# Editing an antibody against an aryl-sulfate sulfotransferase

The target is an aryl-sulfate sulfotransferase from Alphaproteobacteria, possibly just one domain of it: MPGTKRTSATGLHKRSVTLHGHATSVALEPAFWDALQLWAHEEGVSLAALIASIDRRREDGSLASALRLAVLAYAFAREPSR

The starting binder is an antibody Fv, numbered sequentially along each chain: VH: QVQLVQSGAEVKKPGSSVKVSCKASGGSISFRQTSWVRQAPGQGLEWMGGILPAFDLTNYAQKFQGRVTITADESTSTAYMELSSLRSEDTAVYYCARPRRLRGYTVLGLAVWGQGTLVTVSS VL: AIRMTQSPSSVSASVGDRVTITCRASQGISNDRAWYQQKPGRAPKLLISTGNRLQSGVPSRFSGGGSGRGFTLTISSLQLEDFATYYCQQREGSSYTFGQGTKVEIK

Modelled complex:
């Protein structure tokens, strides 16, 4: 059934994230979702709060790109650049 | 390797305020809580509070609510703790501390400590 | 707020002895538990995180254990350098709570 396959079935998982009262859809590969969840747990904050923080500090580029870059910095034991 | 360097010892009169600084080298303070922990002479460790600058979050232990203010300057990687209305029982060594990030994970205890700042409150 | 009760408050022991220190939380706790060693005039040193993860450079005679509201630090064969004060700590959210400490003294 061609119409039943979504982008998330090819390796991207879409999730709705509420940022300052507004729902925003974000698609990331599961490894990035897992890393964000682990990072949020390590800092004692909600996933939504971590994403909002990264969103608040991004300048140009998509939220998905900002999240992937932040996870990359997290994985290499450095903090994201602003 | 992250190092935490604190401001020097202070002698204060009762009723005044003290502000202790904690500069982090080797990393940004934005996505790591910096905590403040004090220790009065001969006493145990007391967590006072902490700041997560990226989330605009401060969290204070109930004992210190209303007297402690914790701030940060991300551009200088420096956290600050200000304690007001000082009393003689506030005489203590004040530490900043934070978790350490290792390859692939964060050590969840307070692995990195400043050298401590002695604050003496006397008449 | 979570209260942490640490026992004993002090222990007198000899080199080679097995020492166990217990910490009990007033509420259910997460895996965000730690043990610290402190010697006079020094900042605390993290020994064990997440209840049982031994930190780099900490001798293997130190181990963490326990479950539920109670957790332990064990020193299997006490050495001269182990005479110090030990603190447990639990984290809930972004908040930390320390036990009152246990002083391990030479007998």
């Amino acid at each position: 059934m061609p119409g039943t396959k979504r982008t998330s079935a090819t390796g991207l998982h879409k999730r709705s994230v509420t940022l300052h009262g507004h729902a925003t859809s974000v698609a990331l590969e599961p490894a990035f979702w897992d890393a964000l969840q682990l990072w949020a747990h390590e800092e004692g904050v909600s996933l939504a709060a971590l994403i909002a923080s990264i969103d608040r500090r991004r300048e140009d580029g998509s939220l998905a790109s900002a999240l992937r870059l932040a996870v990359l910095a997290y994985a290499f034991a450095r903090e994201p650049s602003r | 390797q992250v190092q935490l360097v604190q401001s020097g010892a202070e002698v204060k009169k009762p009723g005044s305020s003290v502000k202790v600084s904690c500069k982090a080298s080797g990393g940004s303070i934005s996505f790591r809580q910096t905590s403040w922990v004090r220790q009065a002479p001969g006493q145990g460790l007391e967590w006072m509070g902490g700041i997560l600058p990226a989330f605009d979050l401060t969290n204070y232990a109930q004992k210190f609510q209303g007297r402690v203010t914790i701030t940060a300057d991300e551009s200088t990687s420096t956290a600050y703790m200000e304690l007001s209305s000082l009393r003689s029982e506030d005489t203590a060594v004040y530490y900043c501390a934070r978790p350490r990030r290792l390859r692939g994970y964060t050590v969840l205890g307070l692995a990195v400590w400043g050298q401590g700042t002695l604050v003496t409150v006397s008449s | 707020a979570i209260r942490m009760t640490q026992s004993p408050s002090s222990v007198s022991a000899s080199v080679g002895d097995r020492v166990t220190i217990t910490c009990r939380a007033s509420q259910g706790i997460s895996n965000d538990r730690a043990w610290y060693q402190q010697k006079p005039g020094r900042a605390p040193k993290l020994l064990i995180s997440t209840g049982n993860r031994l930190q780099s450079g900490v001798p293997s005679r130190f181990s963490g254990g326990g479950s539920g509201r109670g957790f332990t630090l064990t020193i299997s064969s006490l050495q001269l350098e182990d005479f110090a004060t030990y603190y447990c700590q639990q984290r809930e959210g972004s908040s930390y709570t320390f036990g009152q400490g246990t002083k391990v003294e030479i007998k």

The target site includes a helical stretch carrying Trp39, Glu42 and Glu43, a neighboring helix bearing Leu50 and Arg57, and the C-terminal tail from Arg78 to Arg82. All structures and binding outcomes here come from computation, not experiment. Each round edits the incumbent, the best design so far, and is compared with it.

## CDR-H3 and its neighboring loops

Round 1 combines heavy-chain L52F and G104L with light-chain R91K, and is predicted to destabilize the complex. In the incumbent, heavy-chain Leu52 rests against target Glu43, and light-chain Arg91 hydrogen-bonds to the backbone of target His41 and Glu42. Lysine has fewer hydrogen-bond donors, but the variant cannot be placed reliably, so the cause stays open.

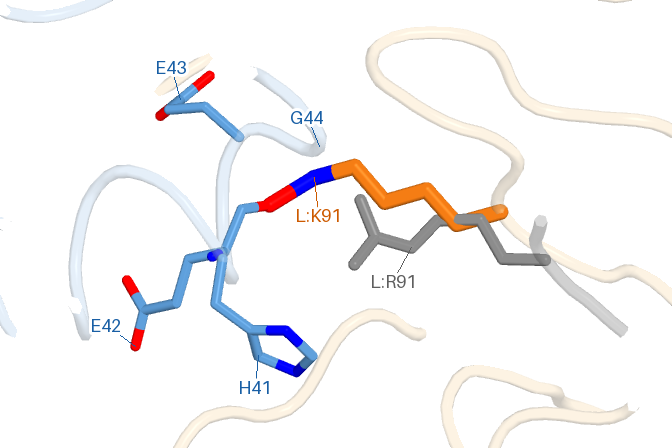
Light-chain R91K near target His41 to Gly44, with the old side chain gray, the new one orange and target residues blue. Each close-up shows one of several predicted models, with close polar atoms joined by dashes; the text follows the consensus of the predictions, so the two can differ.

Round 2 tries heavy-chain L102R, and predicted stability stays about level. Neither side chain makes lasting contact with the target from this CDR-H3 position.

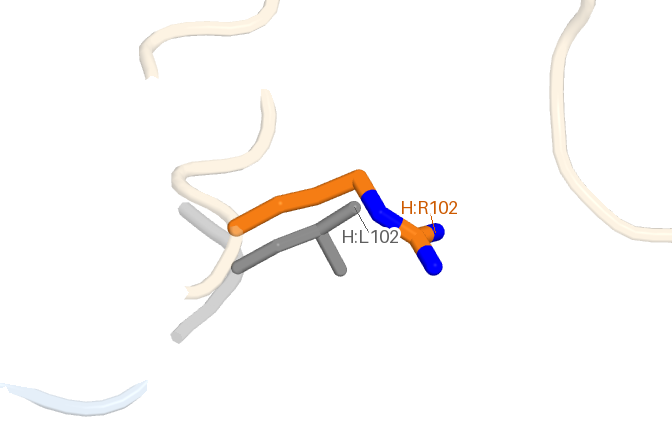
Heavy-chain L102R, with the old binder laid onto the new pose and no target residue close enough to draw.

In round 3, heavy-chain L52H with light-chain G93T and S94K also leaves predicted stability essentially unchanged. Heavy-chain His52 hydrogen-bonds to target Glu43, but heavy-chain Gln33 loses its bond to that residue, so gains and losses may cancel. The edited light-chain positions hardly reach the target.

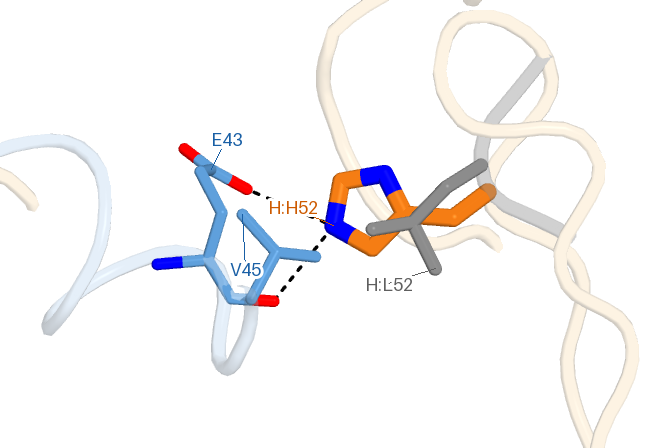
Heavy-chain L52H beside target Glu43 and Val45.

Round 4 introduces heavy-chain G104D, which is predicted to stabilize the complex. Where glycine had no persistent contact, aspartate lies against target Ser81 and hydrogen-bonds to it. Other contacts shift: heavy-chain Arg100 gains a salt bridge to target Glu79, while heavy-chain Arg32 loses one to target Glu43. The edit may help settle CDR-H3 along the tail, and it is carried forward.

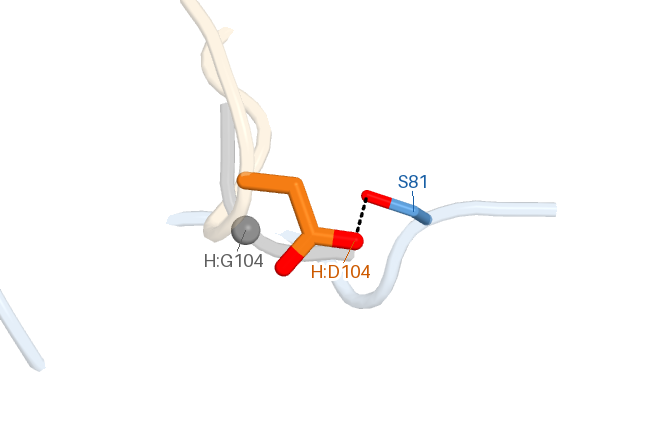
Heavy-chain G104D and target Ser81, with the old binder laid onto the new pose.

Heavy-chain R32Y, L52Y and R103Q, tried together in round 5, are predicted to destabilize the complex. Heavy-chain Tyr32 forfeits a salt bridge to target Glu79, though Tyr52 adds a hydrogen bond to target Glu43 and Gln103 preserves its backbone pairing with the tail. Removing two positive charges near an acidic residue may hurt, but no edit is isolated.

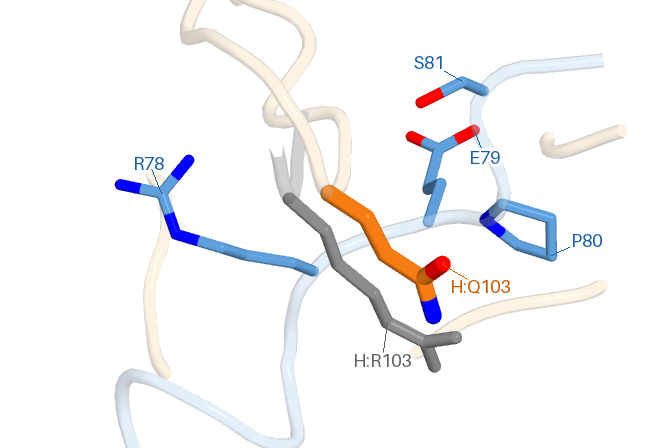
Heavy-chain R103Q alongside target Arg78 to Ser81.

Round 6 makes heavy-chain T106L and is predicted to destabilize the complex severely. The threonine hydrogen-bonds to target Glu42 and Arg78. Leucine is larger and lacks a hydroxyl, which could explain the result, although its pose is too uncertain to inspect.

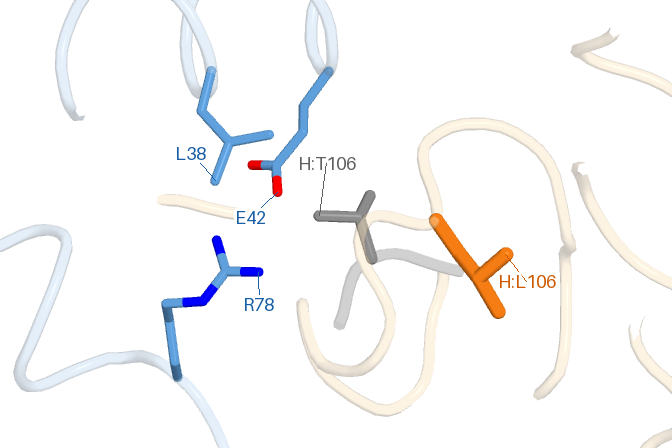
Heavy-chain T106L near target Leu38, Glu42 and Arg78, with the variant laid onto the earlier pose.

## The acidic pair and the tail

In round 7, heavy-chain R32S and R101K plus light-chain S56N are predicted to stabilize the complex. Heavy-chain Lys101 keeps the salt bridges to target Glu42 and Glu43 without arginine's close approach to the like-charged target Arg78. Heavy-chain Ser32 gives up bonds to target Ala77 and Glu79, while heavy-chain Val2 and Phe31 newly reach target Glu79 and Tyr74, respectively. Light-chain Asn56 has no consistent partner. The credit cannot be divided, and all three edits join the incumbent.

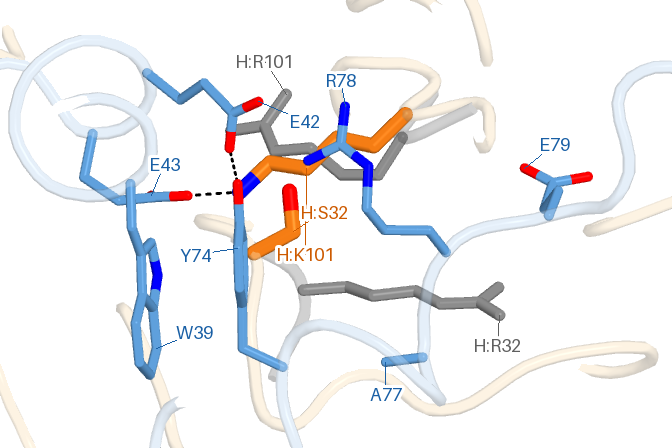
Heavy-chain R101K and R32S among target residues including Glu42, Glu43, Arg78 and Glu79.

Round 8 revisits heavy-chain L102R, now predicted to stabilize the complex. Unlike in round 2, this position already touches the tail, with leucine against target Glu79. Arginine keeps the backbone bond to target Arg78, adds a hydrogen bond to the backbone of target Pro80 and lies along target Arg82. These contacts apparently outweigh the nearby like charge, and the edit is kept. An edit's value can depend on where earlier changes have put its loop.

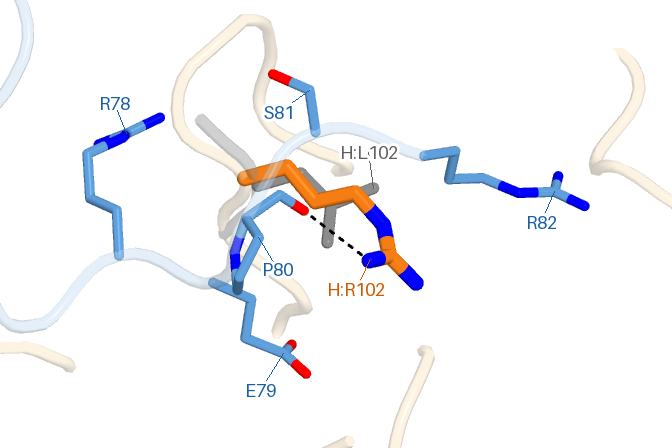
Heavy-chain L102R beside target Arg78 to Arg82.

## The hydrophobic patch and the flanks of CDR-H3

Round 9 joins heavy-chain S32G and F55L with light-chain G93I, and is predicted to destabilize the complex sharply. In CDR-H2, heavy-chain Phe55 covers target Trp39, Leu50, Ser53 and Ile54, and the smaller leucine no longer reaches Ile54. The other edited positions only graze the target, but heavy-chain Phe31 and Gln33 lose backbone hydrogen bonds. Poorer filling and a glycine-loosened CDR-H1 are both plausible causes.

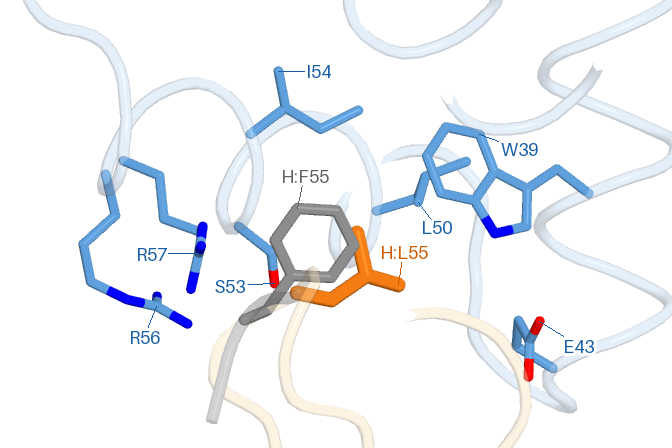
Heavy-chain F55L among target residues including Trp39, Leu50, Ser53 and Ile54.

For round 10, heavy-chain R103L and T106V with light-chain N56T are predicted to destabilize the complex greatly. In the incumbent, heavy-chain Arg103 lies against target Arg78 and Pro80, and light-chain Asn56 now hydrogen-bonds to target Arg82. Valine mimics threonine's shape without its hydroxyl, echoing round 6, but with three edits and no dependable pose that link is tentative.

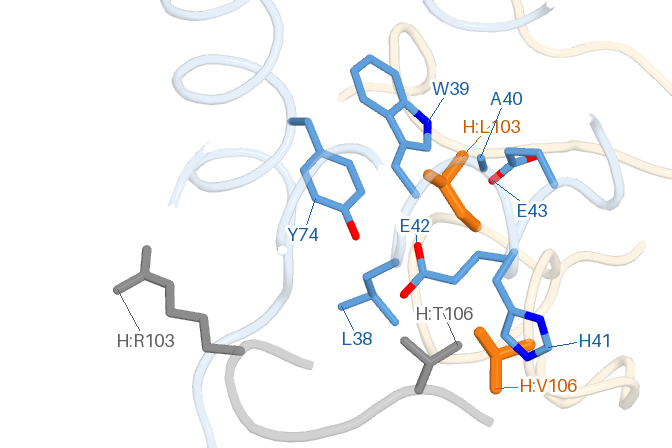
Heavy-chain R103L and T106V with target Leu38 to Glu43 and Tyr74, the variant laid onto the earlier pose.

Heavy-chain S32K, alone in round 11, is predicted to destabilize the complex strongly. Serine brushes target Glu43, whereas lysine brushes target Ala77 and forms no salt bridge. Heavy-chain Val2 and Phe31 lose their bonds to target Glu79 and Trp39, suggesting an indirect disturbance. Earlier incumbents carried arginine here, so size or charge alone does not explain the large effect.

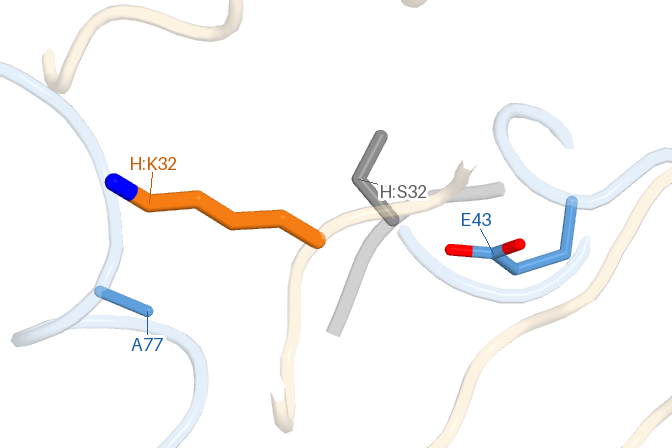
Heavy-chain S32K near target Glu43 and Ala77.

Round 12 tests heavy-chain L108T, which is predicted to destabilize the complex. Leucine nestles against target His41 and Glu42, while the shorter threonine only skims Glu42, and heavy-chain Thr106 loses its bond to target Arg78. Even beside a charged residue, nonpolar bulk seems useful.

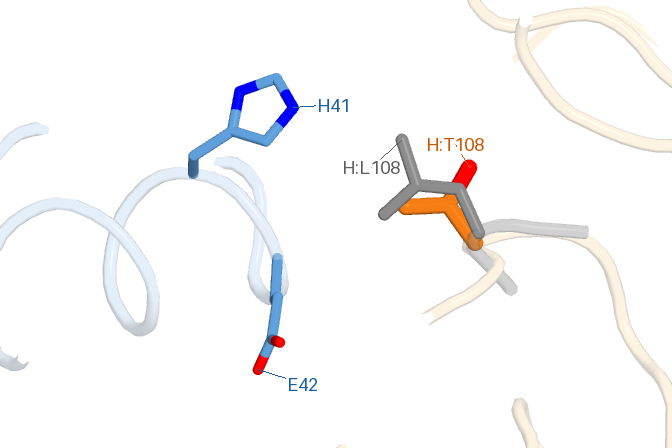
Heavy-chain L108T next to target His41 and Glu42.

## Contacts around target Glu42 and Arg78

Round 13 groups heavy-chain F31Y, K101R and R102L, and is predicted to destabilize the complex. Heavy-chain Tyr31 retains phenylalanine's contacts with target Trp39, Ala73, Tyr74 and Ala77, and Arg101 retains both salt bridges. Heavy-chain Leu102 surrenders the contacts with target Pro80 and Arg82. Since that reverses round 8, it is a reasonable suspect.

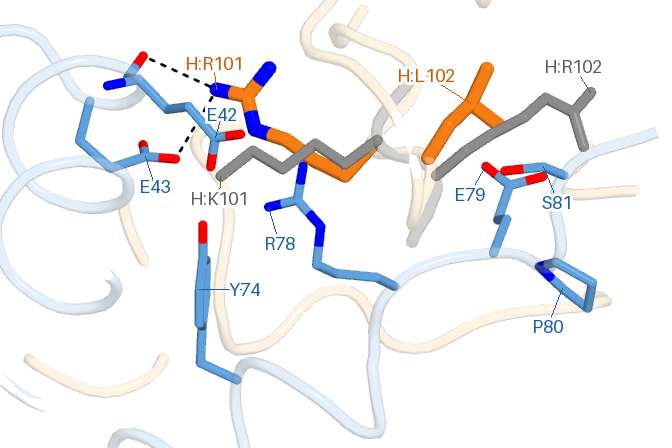
Heavy-chain K101R and R102L near target Glu42, Glu43, Tyr74 and Arg78 to Ser81.

With heavy-chain T106R, round 14 is predicted to destabilize the complex markedly. Arginine gains a salt bridge to target Glu42 and touches target Leu38, but replaces the hydrogen bond to target Arg78 with a nearby like charge. Heavy-chain Asp104 also loses its bond to target Ser81. A small hydroxyl apparently serves both oppositely charged partners better than any replacement tried.

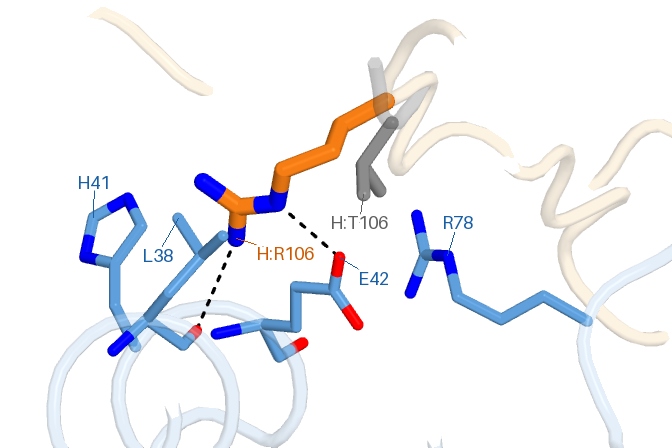
Heavy-chain T106R among target Leu38, His41, Glu42 and Arg78.

Round 15 isolates heavy-chain K101R and is predicted to leave stability about the same. Both residues form salt bridges with target Glu42 and Glu43. Arginine's extra bond to the Glu42 backbone may offset its closeness to target Arg78. This suggests that the other edits drove the loss in round 13.

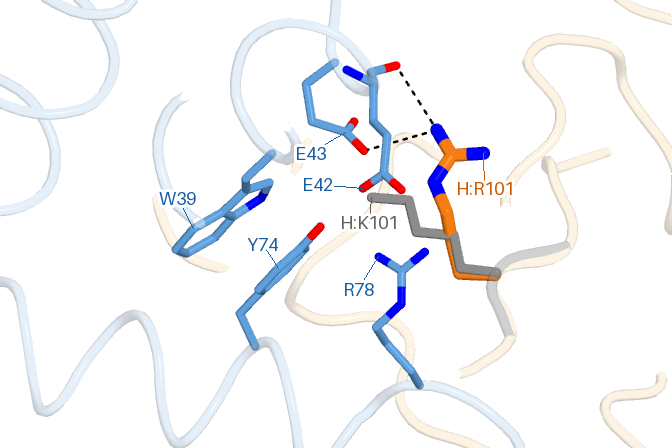
Heavy-chain K101R with target Trp39, Glu42, Glu43, Tyr74 and Arg78.

In round 16, heavy-chain A54Y and K101N with light-chain N56D are predicted to destabilize the complex. Heavy-chain Tyr54 contacts target Trp39, Ile54 and Arg57 but loses alanine's backbone bond to Arg57, while light-chain Asp56 gains a salt bridge to target Arg82. The short, neutral heavy-chain Asn101 loses both glutamate salt bridges, a likely though unisolated cost.

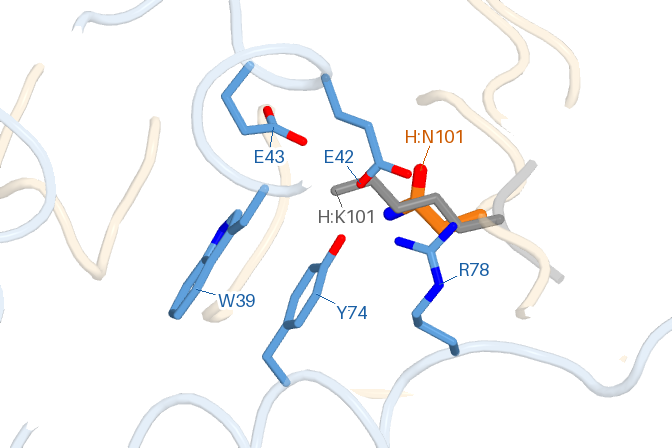
Heavy-chain K101N with target Trp39, Glu42, Glu43, Tyr74 and Arg78.

## The whole interface

The best design is the incumbent from round 8, carrying heavy-chain R32S, R101K, L102R and G104D and light-chain S56N: VH: QVQLVQSGAEVKKPGSSVKVSCKASGGSISFSQTSWVRQAPGQGLEWMGGILPAFDLTNYAQKFQGRVTITADESTSTAYMELSSLRSEDTAVYYCARPRKRRDYTVLGLAVWGQGTLVTVSS VL: AIRMTQSPSSVSASVGDRVTITCRASQGISNDRAWYQQKPGRAPKLLISTGNRLQNGVPSRFSGGGSGRGFTLTISSLQLEDFATYYCQQREGSSYTFGQGTKVEIK

Its interface is modelled with confidence, and its complex is predicted to be far more stable than the starting one.

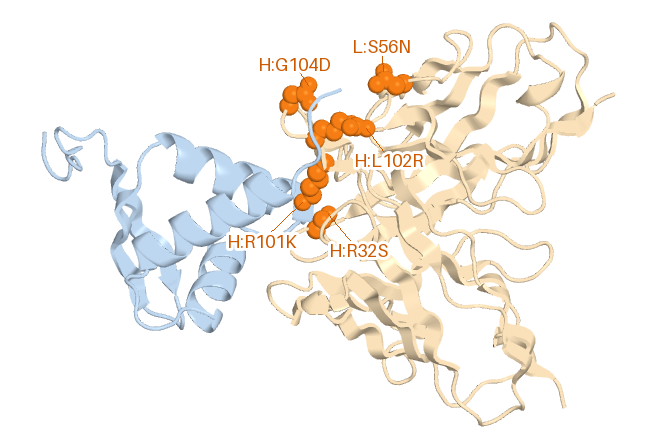
The final complex, with the target pale blue, the binder pale orange and side chains that differ from the start as orange spheres.

The predictions favor a CDR-H3 that links the target's Glu42 and Glu43 to its tail. On the heavy chain, that means lysine or arginine at 101 for the two glutamates, threonine at 106 for target Glu42 and Arg78, and leucine at 108 against target His41 and Glu42. Along the tail, heavy-chain Asp104 meets target Ser81, Arg100 pairs with target Glu79, and Arg102 helps once the loop is within reach. Aromatic heavy-chain Phe31 and Phe55 cover the hydrophobic surface around target Trp39, and light-chain Arg91 holds the target backbone, though none of these three was edited alone.

The predictions disfavor replacing the hydroxyl at heavy-chain 106, shortening 108 to threonine or putting lysine at 32. Less certainly, they argue against neutralizing heavy-chain 101 or shrinking 55. A new salt bridge is no assurance of a predicted gain when established contacts are lost along the way.